# Shaping a minibinder for an Actinobaculum Hint domain-containing protein

The target is a Hint domain-containing protein from an unclassified Actinobaculum, possibly just one domain of it.

Target sequence: MSLSGLDPYADVTLADITHVRVADLQVGDTLLSFGNPEGPATEFPWTMFSFNAAVTRVCRTRQEALHFFFDDGRHLTTAAAQHFVSGGKWVQAQDLAVGSEIPVAMFAAGPESNAVAWGGTCEVTAIEPLGAIDLVDVETSTGTFFAIGLAMGC

The site consists mostly of strands, with a largely nonpolar surface. The binder has 89 residues.

Starting binder sequence: GEVKIDEPFSRVLVAVIEKGEPFIKNYLLEYDEDVEFTEEDLEEIADELVERFLEEEGLDIPEEEIDVVVFGFPKNYKYGQRGVVLYIR

A model of the two together, with the target as the first chain:
Amino acid sequence: MSLSGLDPYADVTLADITHVRVADLQVGDTLLSFGNPEGPATEFPWTMFSFNAAVTRVCRTRQEALHFFFDDGRHLTTAAAQHFVSGGKWVQAQDLAVGSEIPVAMFAAGPESNAVAWGGTCEVTAIEPLGAIDLVDVETSTGTFFAIGLAMGC
Amino acid sequence: GEVKIDEPFSRVLVAVIEKGEPFIKNYLLEYDEDVEFTEEDLEEIADELVERFLEEEGLDIPEEEIDVVVFGFPKNYKYGQRGVVLYIR
């Protein structure tokens, strides 16, 4: 099976809308997530409500990696098999191309829990293959979380 | 924690979804200047957009089958900032 994974320094979003390096996560940490408790699938798991997700596993892995540049100045290194959302579907990083549009999350503080709005996209402007490198693979109770404001599937 | 409604915002996004459906309809309301909303103002916005959603989609279902969230964001929201949930139905 192909595994997900992120560069150890990538920001991930906690349930309180603070951001930490993915390498600093511990099992039991609470992340902001969105409405697919079943995990990544071939169909887009969509809701307008956020969920809190528990980190259930954090593993270091060595995997084929890609580095992405986006038109809004973001950049991110992921495993080739890392799931993004593009075109309303879960899409692996290795299947993204220059010009692919990725929905961006807008985070909002709420009265009982925090929430995510989907107000736009960013566009991939360059992709650099990096070969096999050490990455961090995160699993969550919902199968989803956010890295640098982008939806991630486990 | 309780969210204050009296903060000014220049951009309001209203997400409307029929329960059980995977698709969200977003309505963007932009204001030239910061606006403060009462709870009554937000309820009226939600009611209007639910009616519009039902008409646009050709749906004849009770409003109780519609979820609504009203968000307030700064004009030039960027990663690292946060908005506020103003109203939930």

All structures and binding effects described here are computed, not measured. Each trial alters the working design, the best binder so far.

## Glu2 to Lys

Problem: Does Glu2 to Lys sacrifice predicted binding strength?

Solution: No, it is about preserved. Neither residue makes steady target contact from this loop, which probably explains why charge reversal matters little. The working design stays.

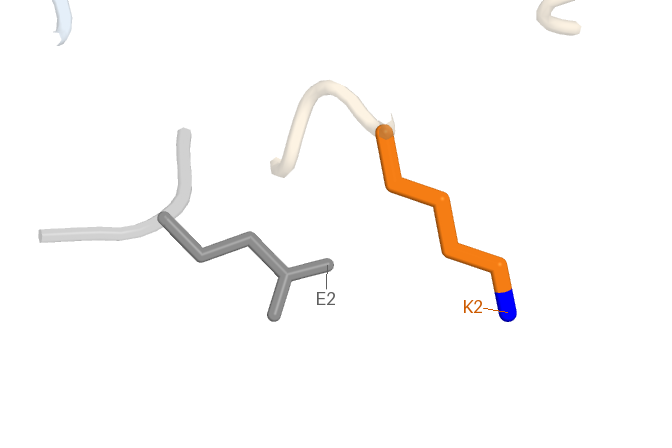
Glu2 to Lys, with no target residue near enough to draw; close-ups show old side chains gray, new ones orange and target residues blue. In every panel, a dashed line is a polar contact in that particular model; only those that persist from model to model count as bonds in the text.

## Pro22 to Arg and Phe23 to Leu

Problem: Verdict on Pro22 to Arg with Phe23 to Leu?

Solution: Predicted to be neutral, so neither is kept. Both original loop residues only graze target Trp46, and their replacements make no steady contact. There seems little to lose here in this pose.

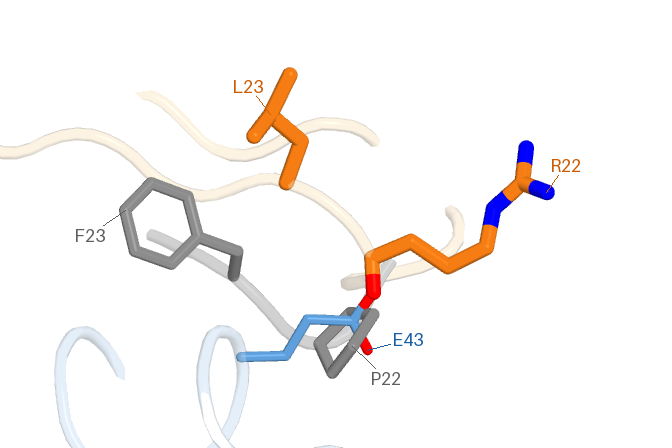
Pro22 to Arg and Phe23 to Leu, with target Glu43.

## Val84 to Pro

Problem: Would the Val84 to Pro variant bind better or worse than the working design?

Solution: Better, by prediction, and it becomes the working design. In strand 4, valine brushes target Ala108 and Ala109, while proline has no steady contact. The pose shifts: binder Arg11 gains a hydrogen bond to target Gly119's backbone, and binder Leu13 meets target Ala115 and Val116. Binder Ile17 and Ile24 leave target Met48. Proline restricts the backbone, so its benefit may be indirect.

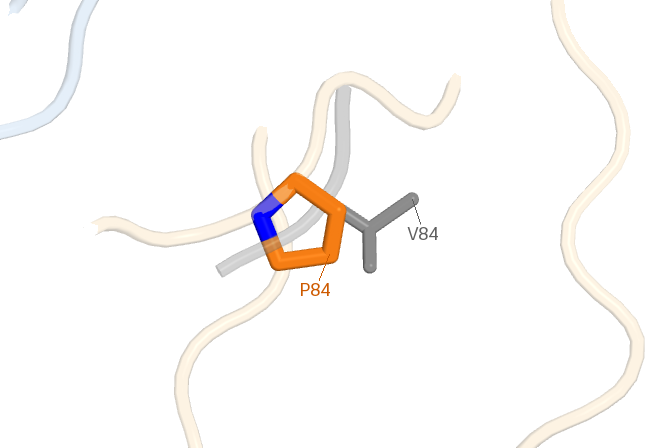
Val84 to Pro, with no target residue near enough to draw.

## Phe73 to Leu

Problem: Does Phe73 to Leu cost predicted binding strength?

Solution: Yes, a great deal, and it is dropped. From strand 3, phenylalanine rests against target Met106, Phe107 and Ala108. With leucine, no reliable pose emerges, leaving no contacts to explain why another hydrophobic residue fares so poorly.

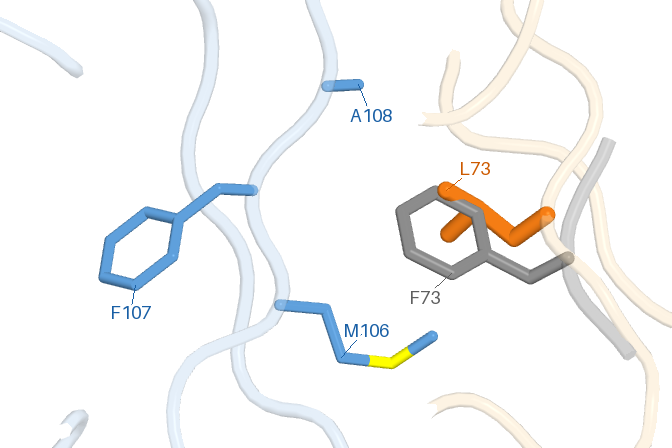
Phe73 to Leu, with target Met106, Phe107 and Ala108.

## Leu13 to Glu and Arg82 to Gln

Problem: Verdict on Leu13 to Glu with Arg82 to Gln?

Solution: Strongly detrimental in the prediction, and both are dropped. In strand 1, leucine covers target Ala115, Val116 and Ala117. Glutamate loses the first but hydrogen-bonds to the backbone of the second. Loop residue 82 trades a hydrogen bond to target Ala109's backbone for contact with target Ile17. Charge on a nonpolar patch may be costly, but either substitution could be responsible.

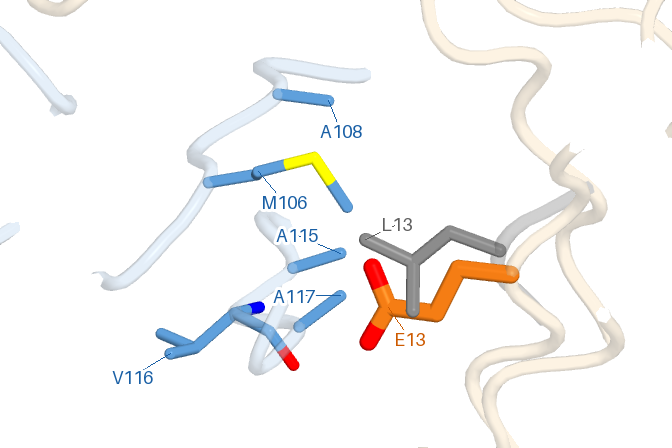
Leu13 to Glu, with target Ala115, Val116 and Ala117.

## Phe23 to Lys and Tyr77 to Asp

Problem: Would Phe23 to Lys with Tyr77 to Asp bind better or worse?

Solution: Far worse, as modelled, so neither is kept. Binder Phe23 now lies against target Pro37, Phe49 and Phe51; lysine retains only the phenylalanines. Binder Tyr77, in another loop, contacts target Met106 and hydrogen-bonds to target Phe107's backbone. The short aspartate does neither, merely grazing target Gly119. Both lost rings may matter.

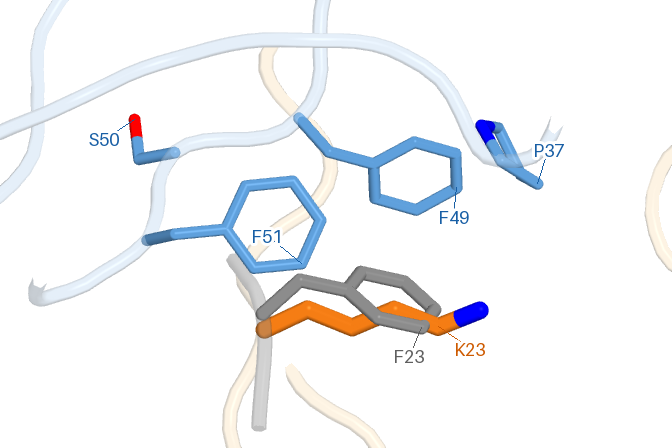
Phe23 to Lys, with target Pro37, Phe49, Ser50 and Phe51.

## Glu2 to Lys and Arg11 to Leu

Problem: Do Glu2 to Lys and Arg11 to Leu sacrifice predicted strength?

Solution: Yes, heavily, and both are dropped. Position 2 remains out of contact. From strand 1, arginine reaches target Met106 and the backbone of target Gly119, whereas the shorter, nonpolar leucine holds neither. Since Glu2 to Lys alone was neutral earlier, losing arginine is the likelier cause.

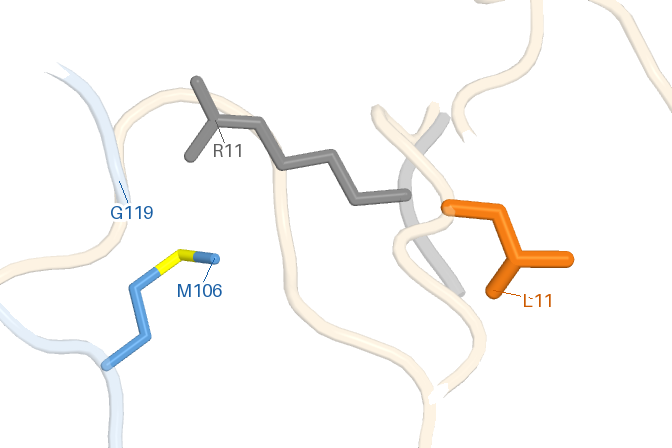
Arg11 to Leu, with target Met106 and Gly119.

## Ala15 to Trp and Tyr77 to Glu

Problem: Verdict on Ala15 to Trp with Tyr77 to Glu?

Solution: Predicted to be very detrimental, and neither is kept. No dependable pose forms. In strand 1, alanine lightly touches target Ser113, Asn114 and Ala115, where tryptophan may be too bulky. Glutamate also removes the tyrosine ring that meets target Met106. The two effects cannot be separated.

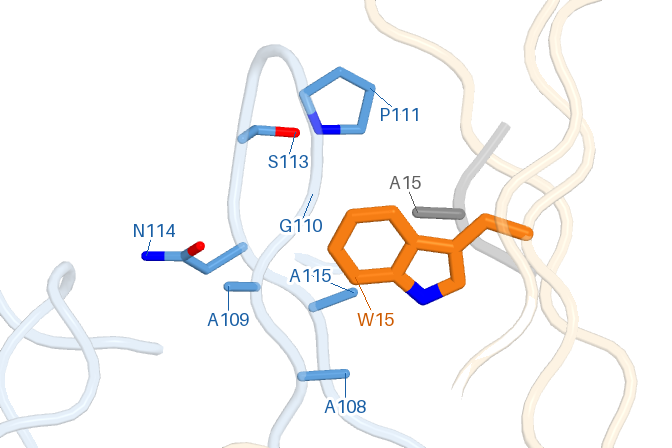
Ala15 to Trp, with target Ser113, Asn114 and Ala115.

## Ile24 to Val and Ile88 to Thr

Problem: Would Ile24 to Val with Ile88 to Thr bind better or worse?

Solution: Better, by prediction, and both join the working design. In strand 2, valine keeps the backbone hydrogen bond with target Ser50 but loses contact with target Asn114. In strand 4, threonine gives up isoleucine's contact with target Glu112. Binder Gly83 gains backbone hydrogen bonds with target Phe107 and Ala109. Smaller side chains may let the strands settle together, though neither substitution is tested alone.

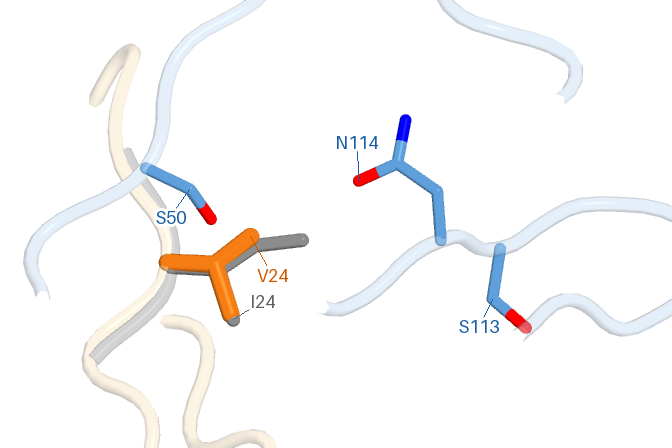
Ile24 to Val, with target Ser50, Ser113 and Asn114.

## Leu13 to Lys and Tyr77 to Phe

Problem: Do Leu13 to Lys and Tyr77 to Phe cost predicted strength?

Solution: Yes, severely, and both are dropped. No reliable pose remains. Lysine puts a charge where leucine covers target Ala115 through Ala117. Phenylalanine keeps a ring but lacks the hydroxyl that presumably bonds to target Phe107's backbone. Either change could account for the loss.

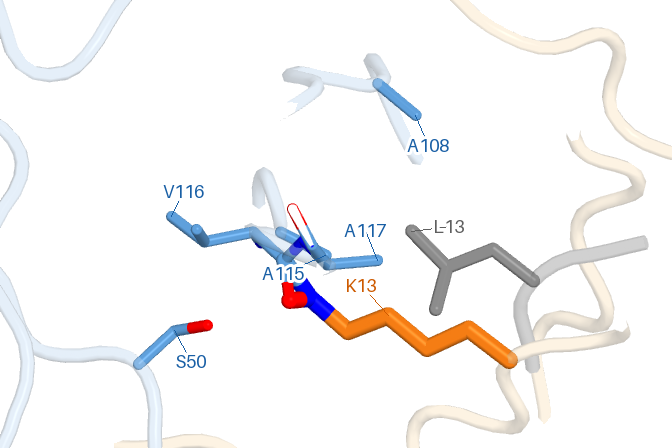
Leu13 to Lys, with target Ala115, Val116 and Ala117.

## Ser10 to Asn

Problem: Verdict on Ser10 to Asn?

Solution: Neutral in the prediction, and it is not kept. One small polar loop residue replaces another, and neither steadily touches the target.

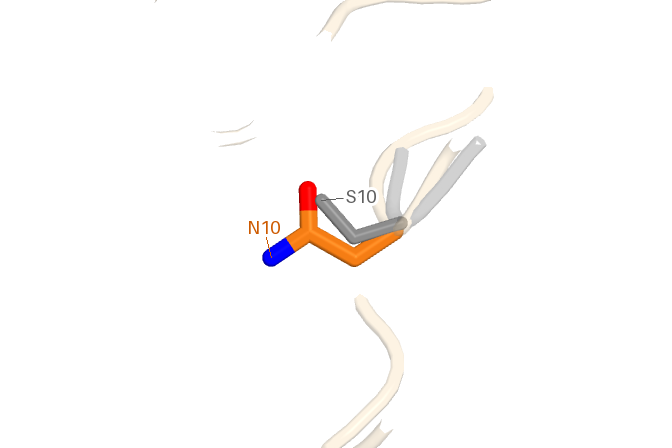
Ser10 to Asn, with no target residue near enough to draw.

## Tyr77 to Leu and Gly80 to Asn

Problem: Would Tyr77 to Leu with Gly80 to Asn bind better or worse?

Solution: Much worse, as computed, so both are dropped. Leucine loses tyrosine's hold on target Met106 and Phe107. Asparagine, like glycine, only brushes target His19. Binder Tyr79 loses its hydrogen bond to that histidine, and binder Gly83 loses both backbone bonds. Either substitution may unsettle this loop.

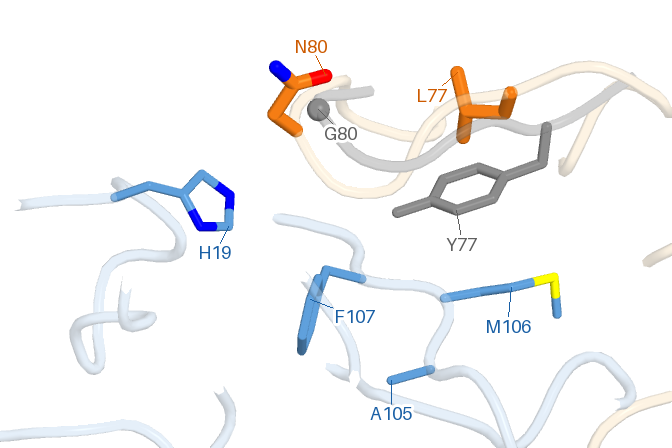
Tyr77 to Leu and Gly80 to Asn, with target His19, Met106 and Phe107.

## Phe23 to Lys and Val24 to Thr

Problem: Do Phe23 to Lys and Val24 to Thr sacrifice predicted strength?

Solution: Yes, greatly, and neither is kept. Position 23 leaves target Pro37, Phe49 and Phe51, and position 24 loses its backbone bond with target Ser50. Together, the more polar side chains appear to release this edge of the interface.

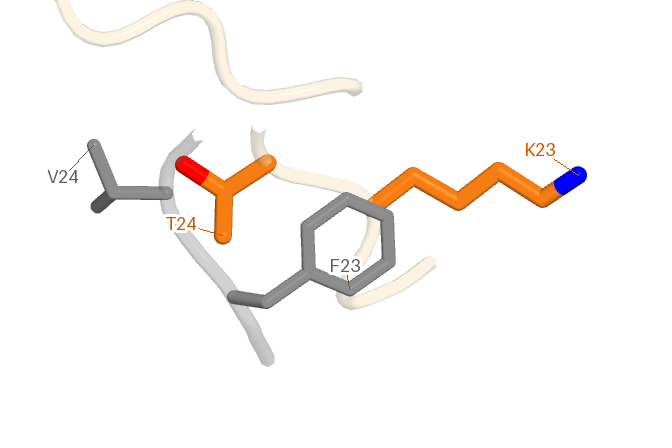
Phe23 to Lys and Val24 to Thr, with no target residue near enough to draw.

## Glu2 to Lys

Problem: Verdict on Glu2 to Lys in the current working design?

Solution: Predicted to be neutral, and it is left out. Neither glutamate nor lysine engages the target in this pose.

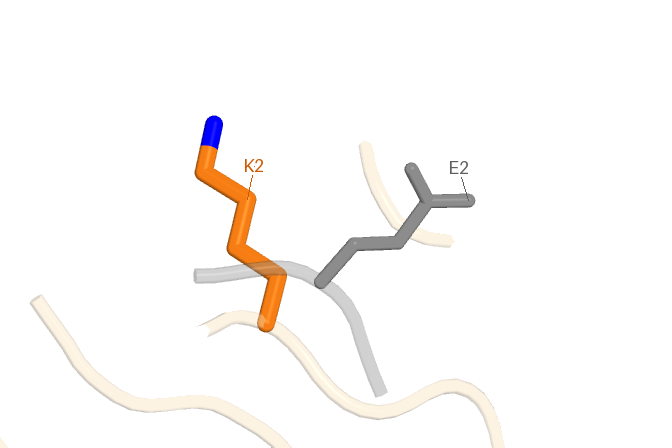
Glu2 to Lys, with no target residue near enough to draw.

## Gln81 to Arg

Problem: Would the Gln81 to Arg variant bind better or worse?

Solution: Worse, by prediction, so it is dropped. Both loop residues only skim target Phe107. However, binder Gly83 loses both backbone bonds and binder Leu28 leaves target Met106, suggesting that the longer, charged side chain disturbs the fit indirectly.

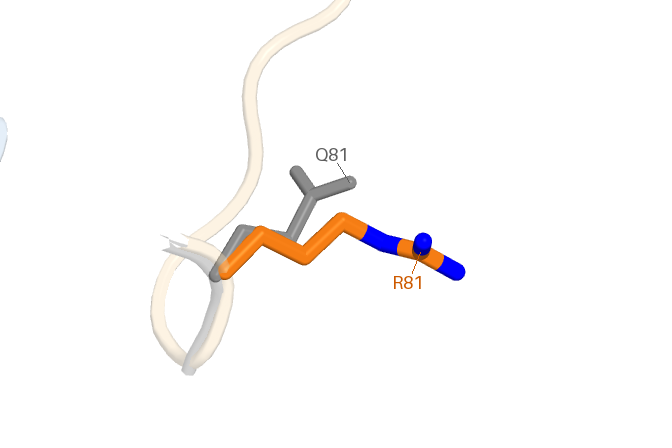
Gln81 to Arg, with no target residue near enough to draw.

## Lys25 to His and Glu57 to Met

Problem: Do Lys25 to His and Glu57 to Met cost predicted strength?

Solution: Yes, a large amount, and both are dropped. In strand 2, lysine lies along target Thr47 and Phe49; histidine keeps only the latter. In helix 1, methionine meets target Phe49 more fully than glutamate does. That added contact apparently cannot offset the losses, which include binder Leu28's contacts with target Met106 and Ala117.

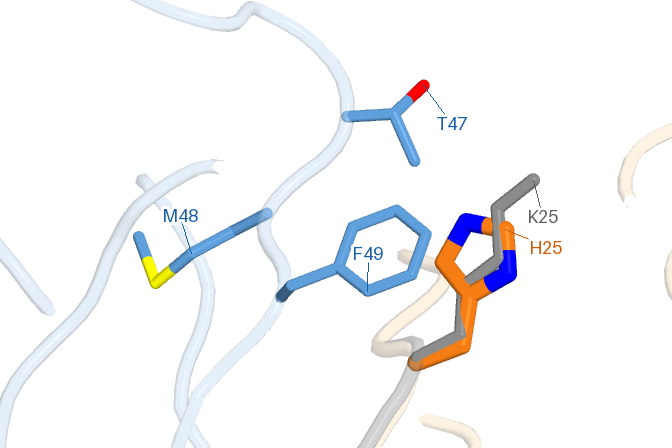
Lys25 to His, with target Thr47, Met48 and Phe49.

## Asn26 to Met and Tyr79 to Asn

Problem: Verdict on Asn26 to Met with Tyr79 to Asn?

Solution: Highly detrimental as modelled, and neither is kept. No trustworthy pose emerges. From strand 2, Asn26 hydrogen-bonds to target Ser50 and the backbones of target Met48 and Val116, a network methionine's side chain cannot reproduce. Binder Tyr79 hydrogen-bonds to target Asp11 and His19 and nestles against target Phe107, Ile148 and Gly149, probably beyond asparagine's reach. Either loss might suffice.

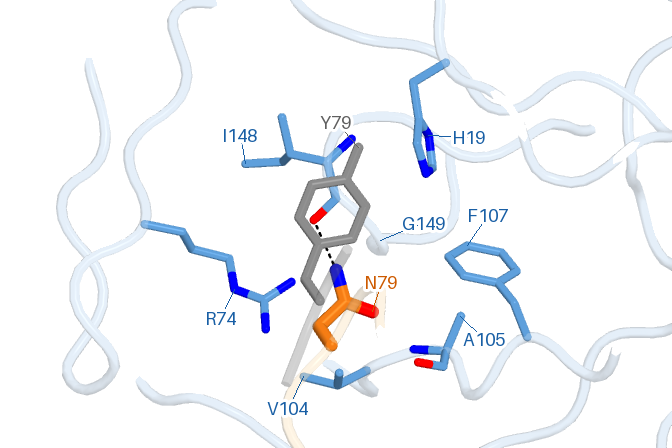
Tyr79 to Asn, with target His19, Phe107, Ile148 and Gly149.

## Phe73 to Val and Pro84 to Met

Problem: Would Phe73 to Val with Pro84 to Met bind better or worse?

Solution: Better, by prediction, and both are kept. Valine retains target Met106 but gives up target Phe107 and Ala108. Methionine grazes target Ala109, where proline had no steady contact. Binder Phe71 gains target Asn114, and binder Glu57 gains target Phe49. Valine's strand-favoring shape might explain its contrast with leucine, but the surrounding sequence also differs, and neither substitution is isolated.

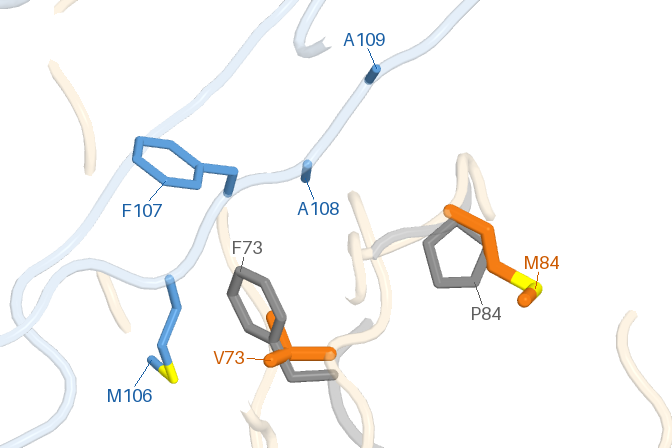
Phe73 to Val and Pro84 to Met, with target Met106, Phe107, Ala108 and Ala109.

## What this target wants from a binder

The last variant is the overall best, predicted to bind far better than the start, with a confidently modelled interface. Its net substitutions are Ile24 to Val, Phe73 to Val, Val84 to Met and Ile88 to Thr.

Final binder sequence: GEVKIDEPFSRVLVAVIEKGEPFVKNYLLEYDEDVEFTEEDLEEIADELVERFLEEEGLDIPEEEIDVVVFGVPKNYKYGQRGMVLYTR

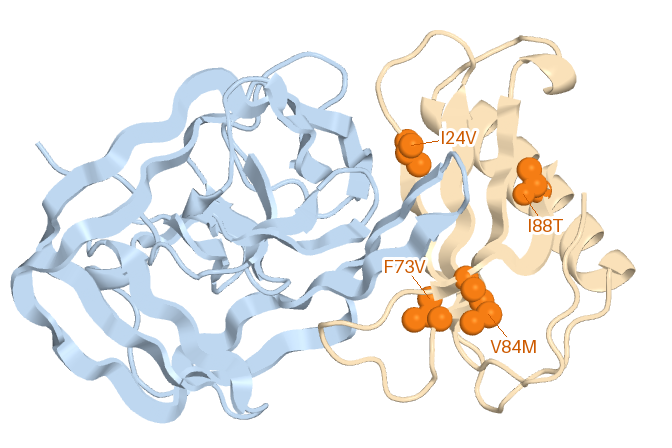
The whole final complex, with the target pale blue, the binder pale orange and side chains that differ from the start as orange spheres.

The predictions favor backbone pairing along two target strands: binder Val24 and Asn26 with target Ser50 and Met48, and binder Gly83 with target Phe107 and Ala109. Between them, they favor nonpolar cover from binder Leu13, Leu28, Phe71 and Val73 over target Met106, Ala108 and Ala115 through Ala117. Binder Phe23 supplies a ring for target Phe49 and Phe51.

They also favor keeping the binder's long Arg11 and Lys25, its hydrogen-bonding Asn26, and Tyr77 and Tyr79, which combine packing with hydrogen bonds. Every variant lacking Tyr77 fares far worse, though each carries a second substitution.

Binder positions 2 and 10 tolerate the polar swaps tried. The predictions argue against leucine at 73 and arginine at 81 and, less certainly because these changes come in pairs, against charge at 13, lysine at 23 and bulk at 15.